The target was an HTH hxlR-type domain-containing protein from candidate division MSBL1. Its site was mostly helical, with one stretch mixing hydrophobic and acidic side chains and another rich in lysines.

Target sequence: MNEDKVVSAMDNLLCRKWTLRLLMNLQANSPRRFNEISNDLSGISSKTLSKRLKTLKAKSIIKRKSYSEIPPRVEYSLTEKGEKLIKSFDDVMKWAENWM

Starting antibody Fv: VH: EVQLQQSGPELVQPGASVKISCKTSGYAFLTSLMHWVKQSHGKSLEWIGGILAFFGLTSYKQSFKDKATLTVDKSSSTAYMELNSLTSEDSAVYYCATQSLEYWGQGTLVTVSA VL: DILLTQSPAILSVSPGERVSFSCRASQSIESMLHWFQQRINGSPRLLIEYADELESGIPSRFSGSGSGTDFTLTINSVESEDIADYYCQQSDNTPRTFGSGTKLEIK

All structures and binding outcomes here were computed rather than measured. Numbering is sequential along each chain. Antibody residues are labelled heavy or light, and unlabelled residues belong to the target. Each variant was compared with the parent sequence, meaning the best design up to that point.

The first variant combined heavy T58L and light E30K. Heavy Thr58 in CDR-H2 had made a backbone hydrogen bond to Glu3, while light Glu30 in CDR-L1 paired with Lys57 and rested against Ala58. All told, the variant was predicted to bind far more weakly, and it could not be placed reliably on the target. A lysine facing Lys57 may have been repelled, though either replacement could have been responsible.

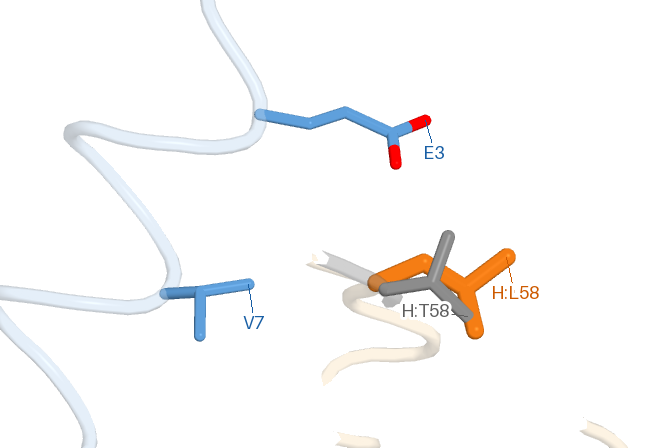
Heavy T58L is overlaid on the parent pose near Glu3 and Val7, with the old side chain gray, the new one orange and target residues blue. In every panel, a dashed line is a polar contact in that particular model; the text goes by what most predictions agree on, which may be fewer bonds.

Heavy L33R came with light Y50S. Heavy Leu33 in CDR-H1 had touched Val7 and Asp11, and light Tyr50 in CDR-L2 lay against Lys51 and Lys54, hydrogen bonding to Lys54 and Thr55. Against the parent sequence, predicted binding was judged far worse. No dependable pose emerged. Arginine plausibly suited the hydrophobic surface at Val7 poorly, and serine offered the lysines little to lean on.

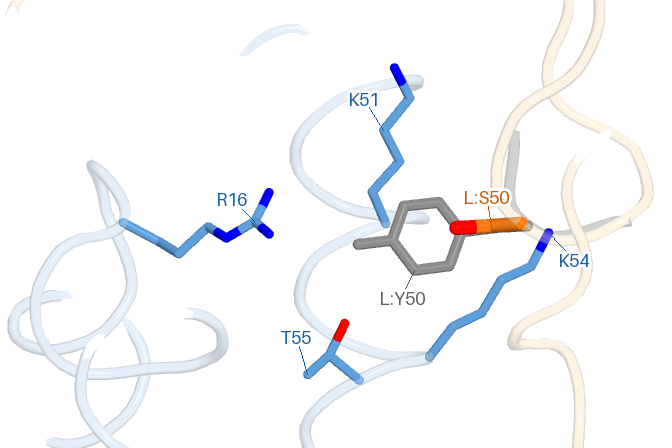
Light Y50S is overlaid on the parent pose beside Arg16, Lys51, Lys54 and Thr55.

Heavy L52W and heavy F55K both altered CDR-H2, where the leucine had contacted Met10 and Cys15 and the phenylalanine only grazed Met10. Once both were in the sequence, predicted affinity was higher, and this became the parent sequence. Heavy Trp52 kept the same partners, while heavy Lys55 made no lasting contact. Nearby, heavy Leu33 reached Met10, heavy Leu57 reached Met1, and heavy His35 hydrogen bonded to Asp11. The broad indole probably covered the two sulfur-containing side chains better, although its effect was not isolated.

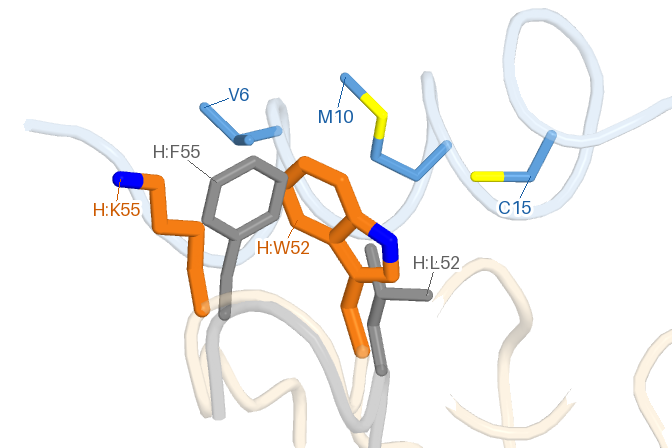
Heavy L52W and F55K are shown with Val6, Met10 and Cys15.

Light Y50P and light R96K replaced the tyrosine on Lys51 and Lys54 and a CDR-L3 arginine that bridged to Asp11 but sat near Arg16. With these made, modelled recognition improved, and both were carried forward. Light Pro50 stayed against the lysines without the tyrosine's hydrogen bonds. Light Lys96 held Asp11 without the close approach to Arg16, which may have eased repulsion. Elsewhere, heavy Ser100 shifted its hydrogen bonding from Arg16 to Asp11, and light Glu30 lost its bridge to Lys57.

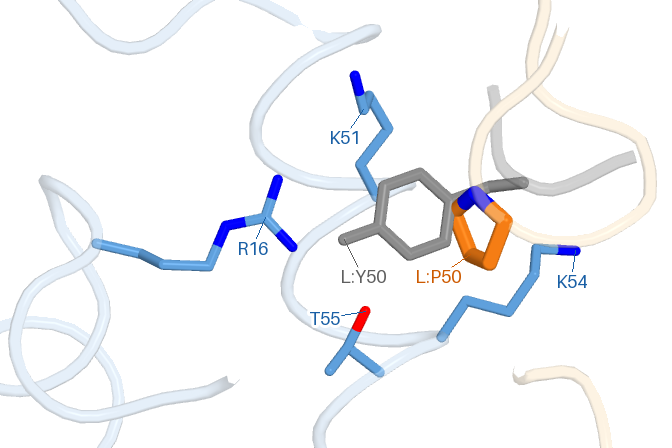
Light Y50P is shown with Arg16, Lys51, Lys54 and Thr55.

Next came heavy S100Q and light E30D. The CDR-H3 serine had bonded only to Asp11, and the glutamate rested on Ala58. Taken as a whole, this variant was expected to bind more tightly, and it became the parent sequence. Heavy Gln100 kept a backbone bond to Asp11, fitted against Asp11, Asn12 and Arg16, and hydrogen bonded to Asn12. Light Asp30 simply retained Ala58, so the reach of the longer, neutral amide seemed the likelier explanation.

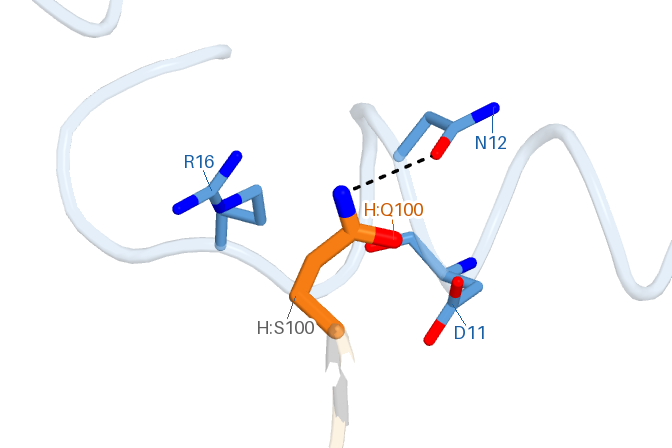
Heavy S100Q is shown with Asp11, Asn12 and Arg16.

Heavy T58D was paired with light D92T. Heavy Thr58 by now only brushed Glu3 and Val7, whereas light Asp92 in CDR-L3 held Lys59 by a salt bridge and a backbone hydrogen bond. Overall, the variant was predicted to bind more weakly. Heavy Asp58 remained marginal, and light Thr92 kept only the backbone bond, suggesting that the charge pair had been useful.

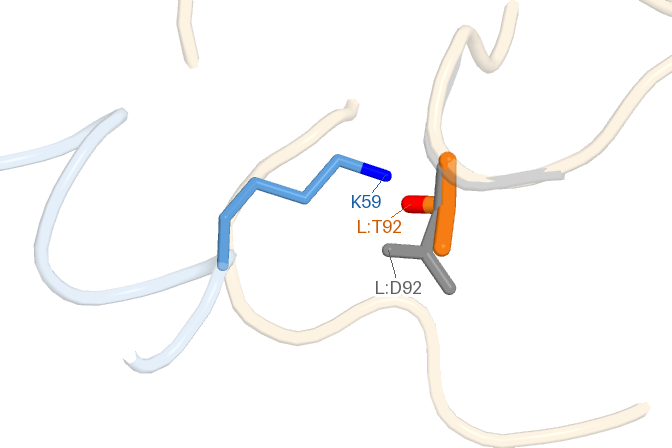
Light D92T is shown beside Lys59.

Heavy Q99W and light D92W replaced that same aspartate and a CDR-H3 glutamine that hydrogen bonded to the backbone of Met10, Asp11 and Cys15. Compared with the parent sequence, computed binding was far worse. Both tryptophans found surfaces to lie on, but the glutamine's bonds and the Lys59 salt bridge disappeared. Bulk apparently could not substitute for well-placed polar groups.

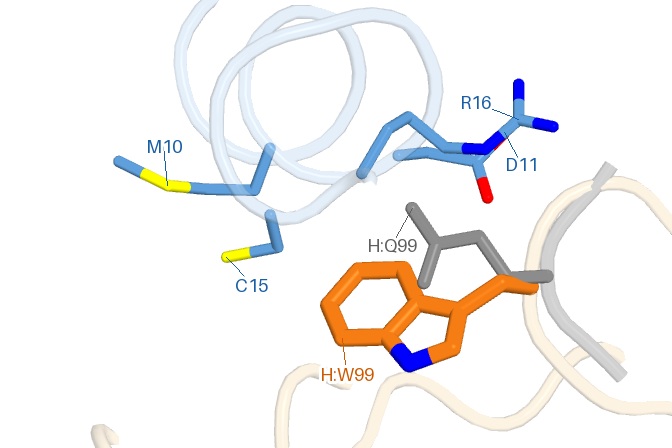
Heavy Q99W is shown with Met10, Asp11, Cys15 and Arg16.

Heavy Q100S and light E55A changed the glutamine spanning Asp11, Asn12 and Arg16 and a CDR-L2 glutamate paired with Lys51. With both in place, predicted affinity was much lower. The serine kept just the backbone bond to Asp11, and the alanine hardly reached Lys51. Shortening these side chains probably cost both fit and electrostatic attraction.

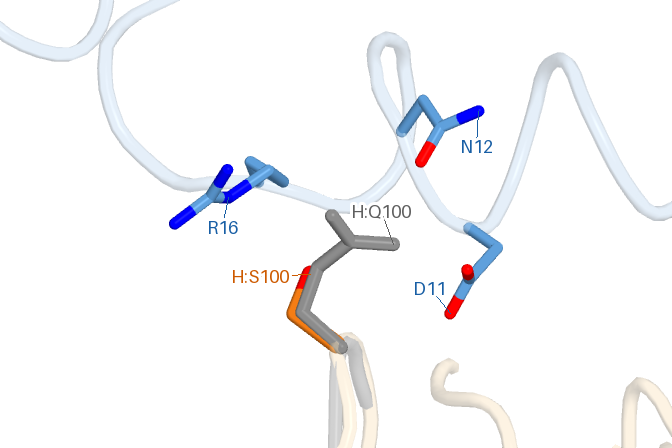
Heavy Q100S is shown with Asp11, Asn12 and Arg16.

Heavy Q100D changed that glutamine again, alongside light M32Q in CDR-L1, where the methionine had touched Asn12, Thr55, Ala58 and Lys59. When these were made, modelled recognition deteriorated sharply. Heavy Asp100 gained a salt bridge to Arg16 but sat near the like-charged Asp11, and light Gln32 reached only Thr55 and Ala58. With opposite target charges so close together, attracting one may have meant repelling the other.

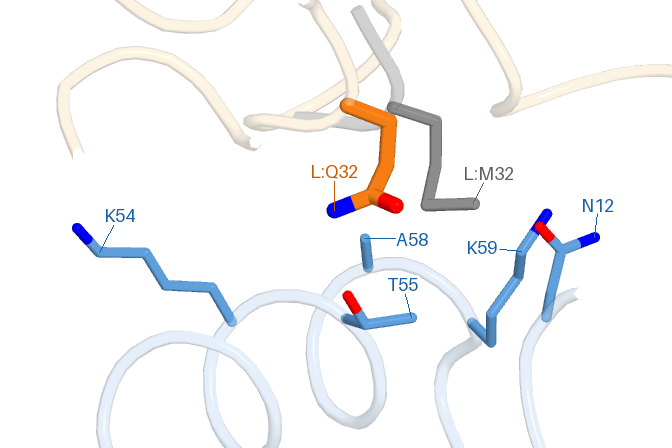
Light M32Q is shown with Asn12, Lys54, Thr55, Ala58 and Lys59.

Light M32Q was then combined with light E55V, replacing the same methionine and the glutamate bridged to Lys51. This variant was expected to bind far less tightly than the parent sequence. Light Gln32 again missed Asn12 and Lys59, and light Val55 only skimmed Lys51. Lost packing and lost charge pairing could each have contributed.

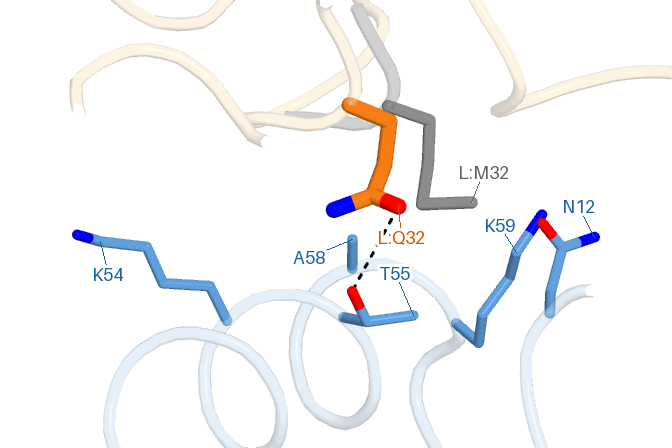
Light M32Q is drawn among Asn12, Lys54, Thr55, Ala58 and Lys59.

Light D30S and light E55D altered the aspartate on Ala58 and, once more, the glutamate facing Lys51. All told, the variant was predicted to bind about as well, and the parent sequence stayed. Light Ser30 touched Ala58 and bonded to its backbone, while light Asp55 preserved the Lys51 bridge. Set beside the alanine and valine variants, this suggested that charge mattered more than length at light position 55.

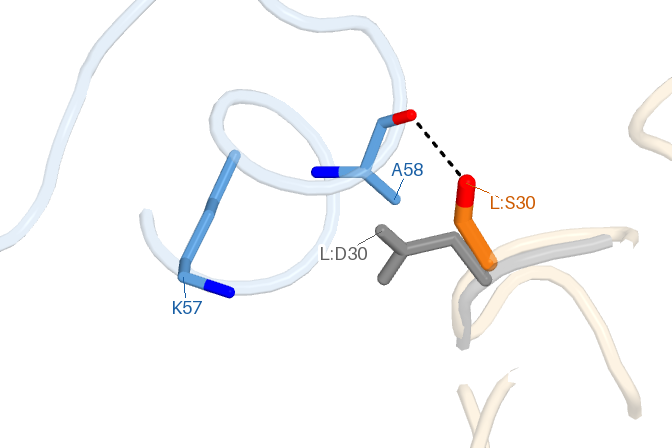
Light D30S is shown with Lys57 and Ala58.

Heavy L33K came with heavy W52L. Heavy Leu33 now contacted Val7, Met10, Asp11 and Cys15, sharing Met10 and Cys15 with heavy Trp52. Against the parent sequence, predicted binding was judged far worse, with no trustworthy pose. Putting a charge into this largely hydrophobic patch while shrinking its aromatic cover was a plausible cause.

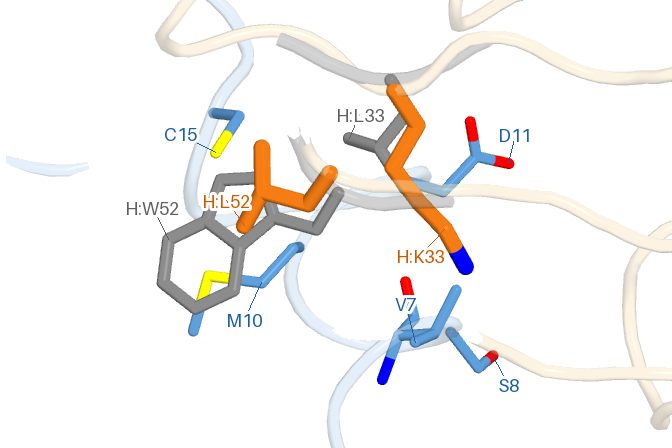
Heavy L33K and W52L are overlaid on the parent pose near Val7, Ser8, Met10, Asp11 and Cys15.

Light P50Q and light E53L changed two CDR-L2 residues lying against Lys51 and Lys54, the glutamate also bonding to Ser50 and bridging to Lys54. Once they were in the sequence, computed affinity was far lower. Light Gln50 added hydrogen bonds to Lys51, Lys54 and Thr55, while light Leu53 kept its packing but lost both polar links. The new bonds seemingly could not offset that loss, or perhaps the loss of proline's rigidity.

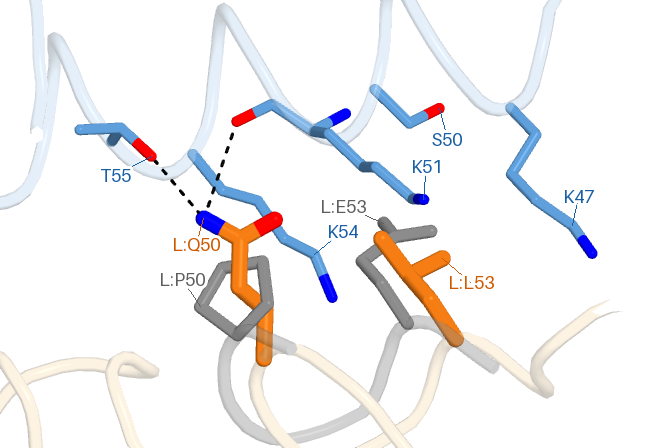
Light E53L and P50Q are shown with Lys47, Ser50, Lys51, Lys54 and Thr55.

Heavy L33Q and heavy S59N replaced the leucine on the hydrophobic patch and a CDR-H2 serine that touched Val7 and hydrogen bonded to Asp4. With these made, predicted recognition deteriorated greatly. Heavy Gln33 lost Val7 and Cys15, heavy Asn59 lost the Asp4 bond, and heavy Gln99 no longer bonded to the backbone of Met10 or Asp11. The disturbance appeared to spread into CDR-H3.

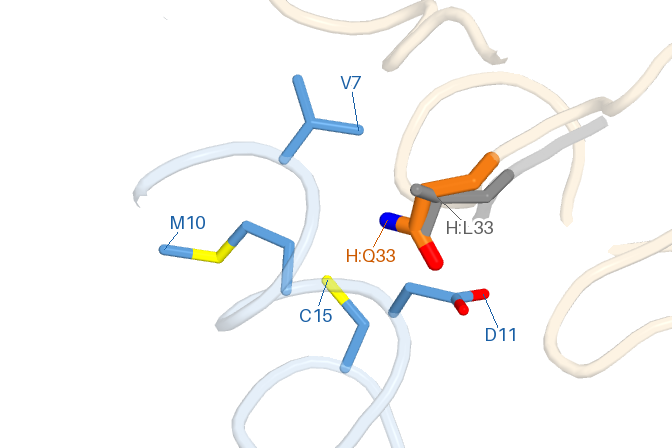
Heavy L33Q is shown with Val7, Met10, Asp11 and Cys15.

Heavy L33W changed the same leucine, together with light D52N at a CDR-L2 aspartate paired with Lys54. The variant was expected to bind much less tightly than the parent sequence. Heavy Trp33 kept the leucine's partners, but heavy Leu57, heavy Ser59 and heavy Gln99 shed contacts, possibly through crowding. The neutral light Asn52 scarcely met Lys54, which offered another explanation.

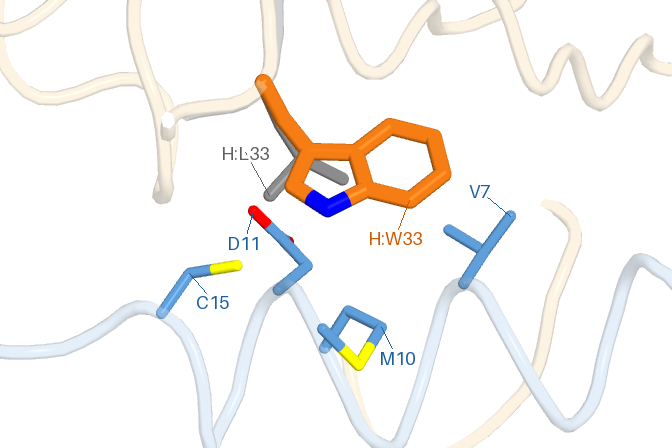
Heavy L33W is shown with Val7, Met10, Asp11 and Cys15.

Heavy Q100Y and light D52W put aromatics in place of the glutamine bonded to Asn12 and the aspartate bridged to Lys54. Relative to the parent sequence, modelled binding was far worse. No reliable pose was found, so steric strain and the missing acid remained only guesses at the cause.

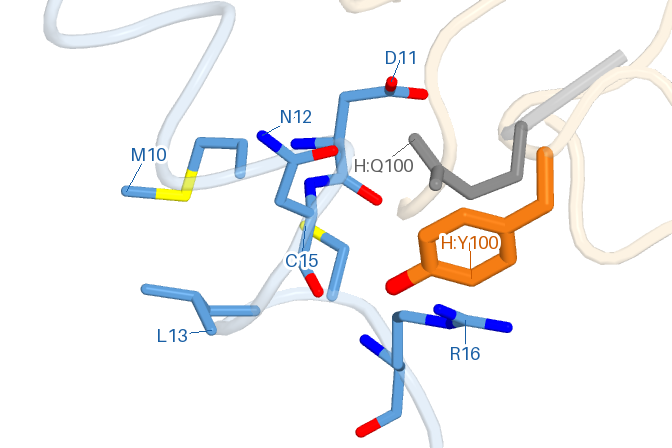
Heavy Q100Y is overlaid on the parent pose near Met10, Asp11, Asn12, Leu13, Cys15 and Arg16.

Light D30G and light S56R replaced the aspartate resting on Ala58 and a CDR-L2 serine that grazed Lys47. With both in the sequence, predicted affinity was lower. Neither new residue held a steady contact, and light Glu53 lost its bridge to Lys54. Glycine may have loosened CDR-L1, and arginine may have been unwelcome near the target's lysines.

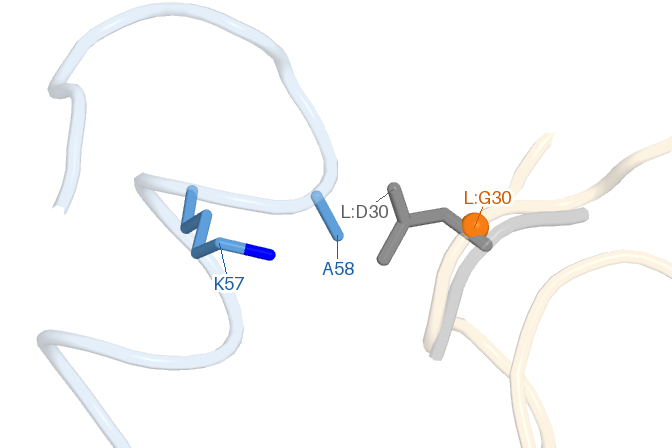
Light D30G is shown with Lys57 and Ala58.

The best design overall carried heavy L52W, F55K and S100Q with light E30D, Y50P and R96K. It was predicted to bind far better than the starting Fv, and its interface was modelled with confidence.

Final sequence: VH: EVQLQQSGPELVQPGASVKISCKTSGYAFLTSLMHWVKQSHGKSLEWIGGIWAFKGLTSYKQSFKDKATLTVDKSSSTAYMELNSLTSEDSAVYYCATQQLEYWGQGTLVTVSA VL: DILLTQSPAILSVSPGERVSFSCRASQSIDSMLHWFQQRINGSPRLLIEPADELESGIPSRFSGSGSGTDFTLTINSVESEDIADYYCQQSDNTPKTFGSGTKLEIK

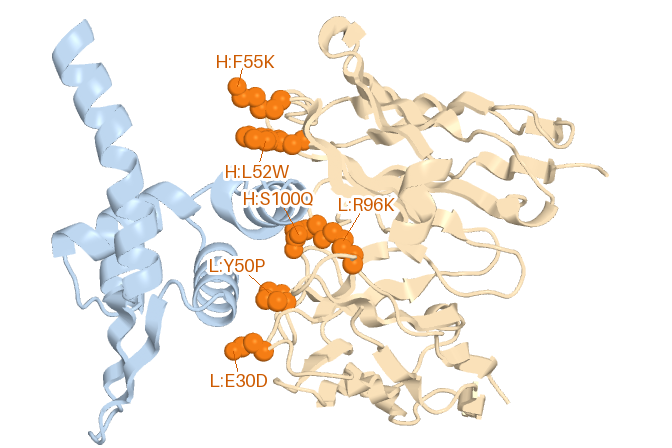
The final complex is shown with the target pale blue, the antibody pale orange and side chains that differ from the start as orange spheres.

Because replacements came in pairs, the lessons for single positions remained inferences. On the heavy chain, the predictions favored hydrophobic cover for the target's Val7, Met10 and Cys15, supplied by heavy Leu33, Trp52 and Leu57. Around that patch they favored neutral hydrogen bonders, with heavy Gln99 on the target backbone, heavy Gln100 at Asn12 and heavy Ser59 at Asp4.

On the light chain, they favored acids at positions 52, 53, 55 and 92 facing the target's Lys51, Lys54 and Lys59, packing from light Met32 and light Pro50, and light Lys96 opposite Asp11. The things to avoid, by these predictions, were removing those acids, placing charged, polar or oversized residues at heavy position 33, and trading the CDR-H3 glutamines for aromatics or, at heavy position 100, for short or acidic side chains.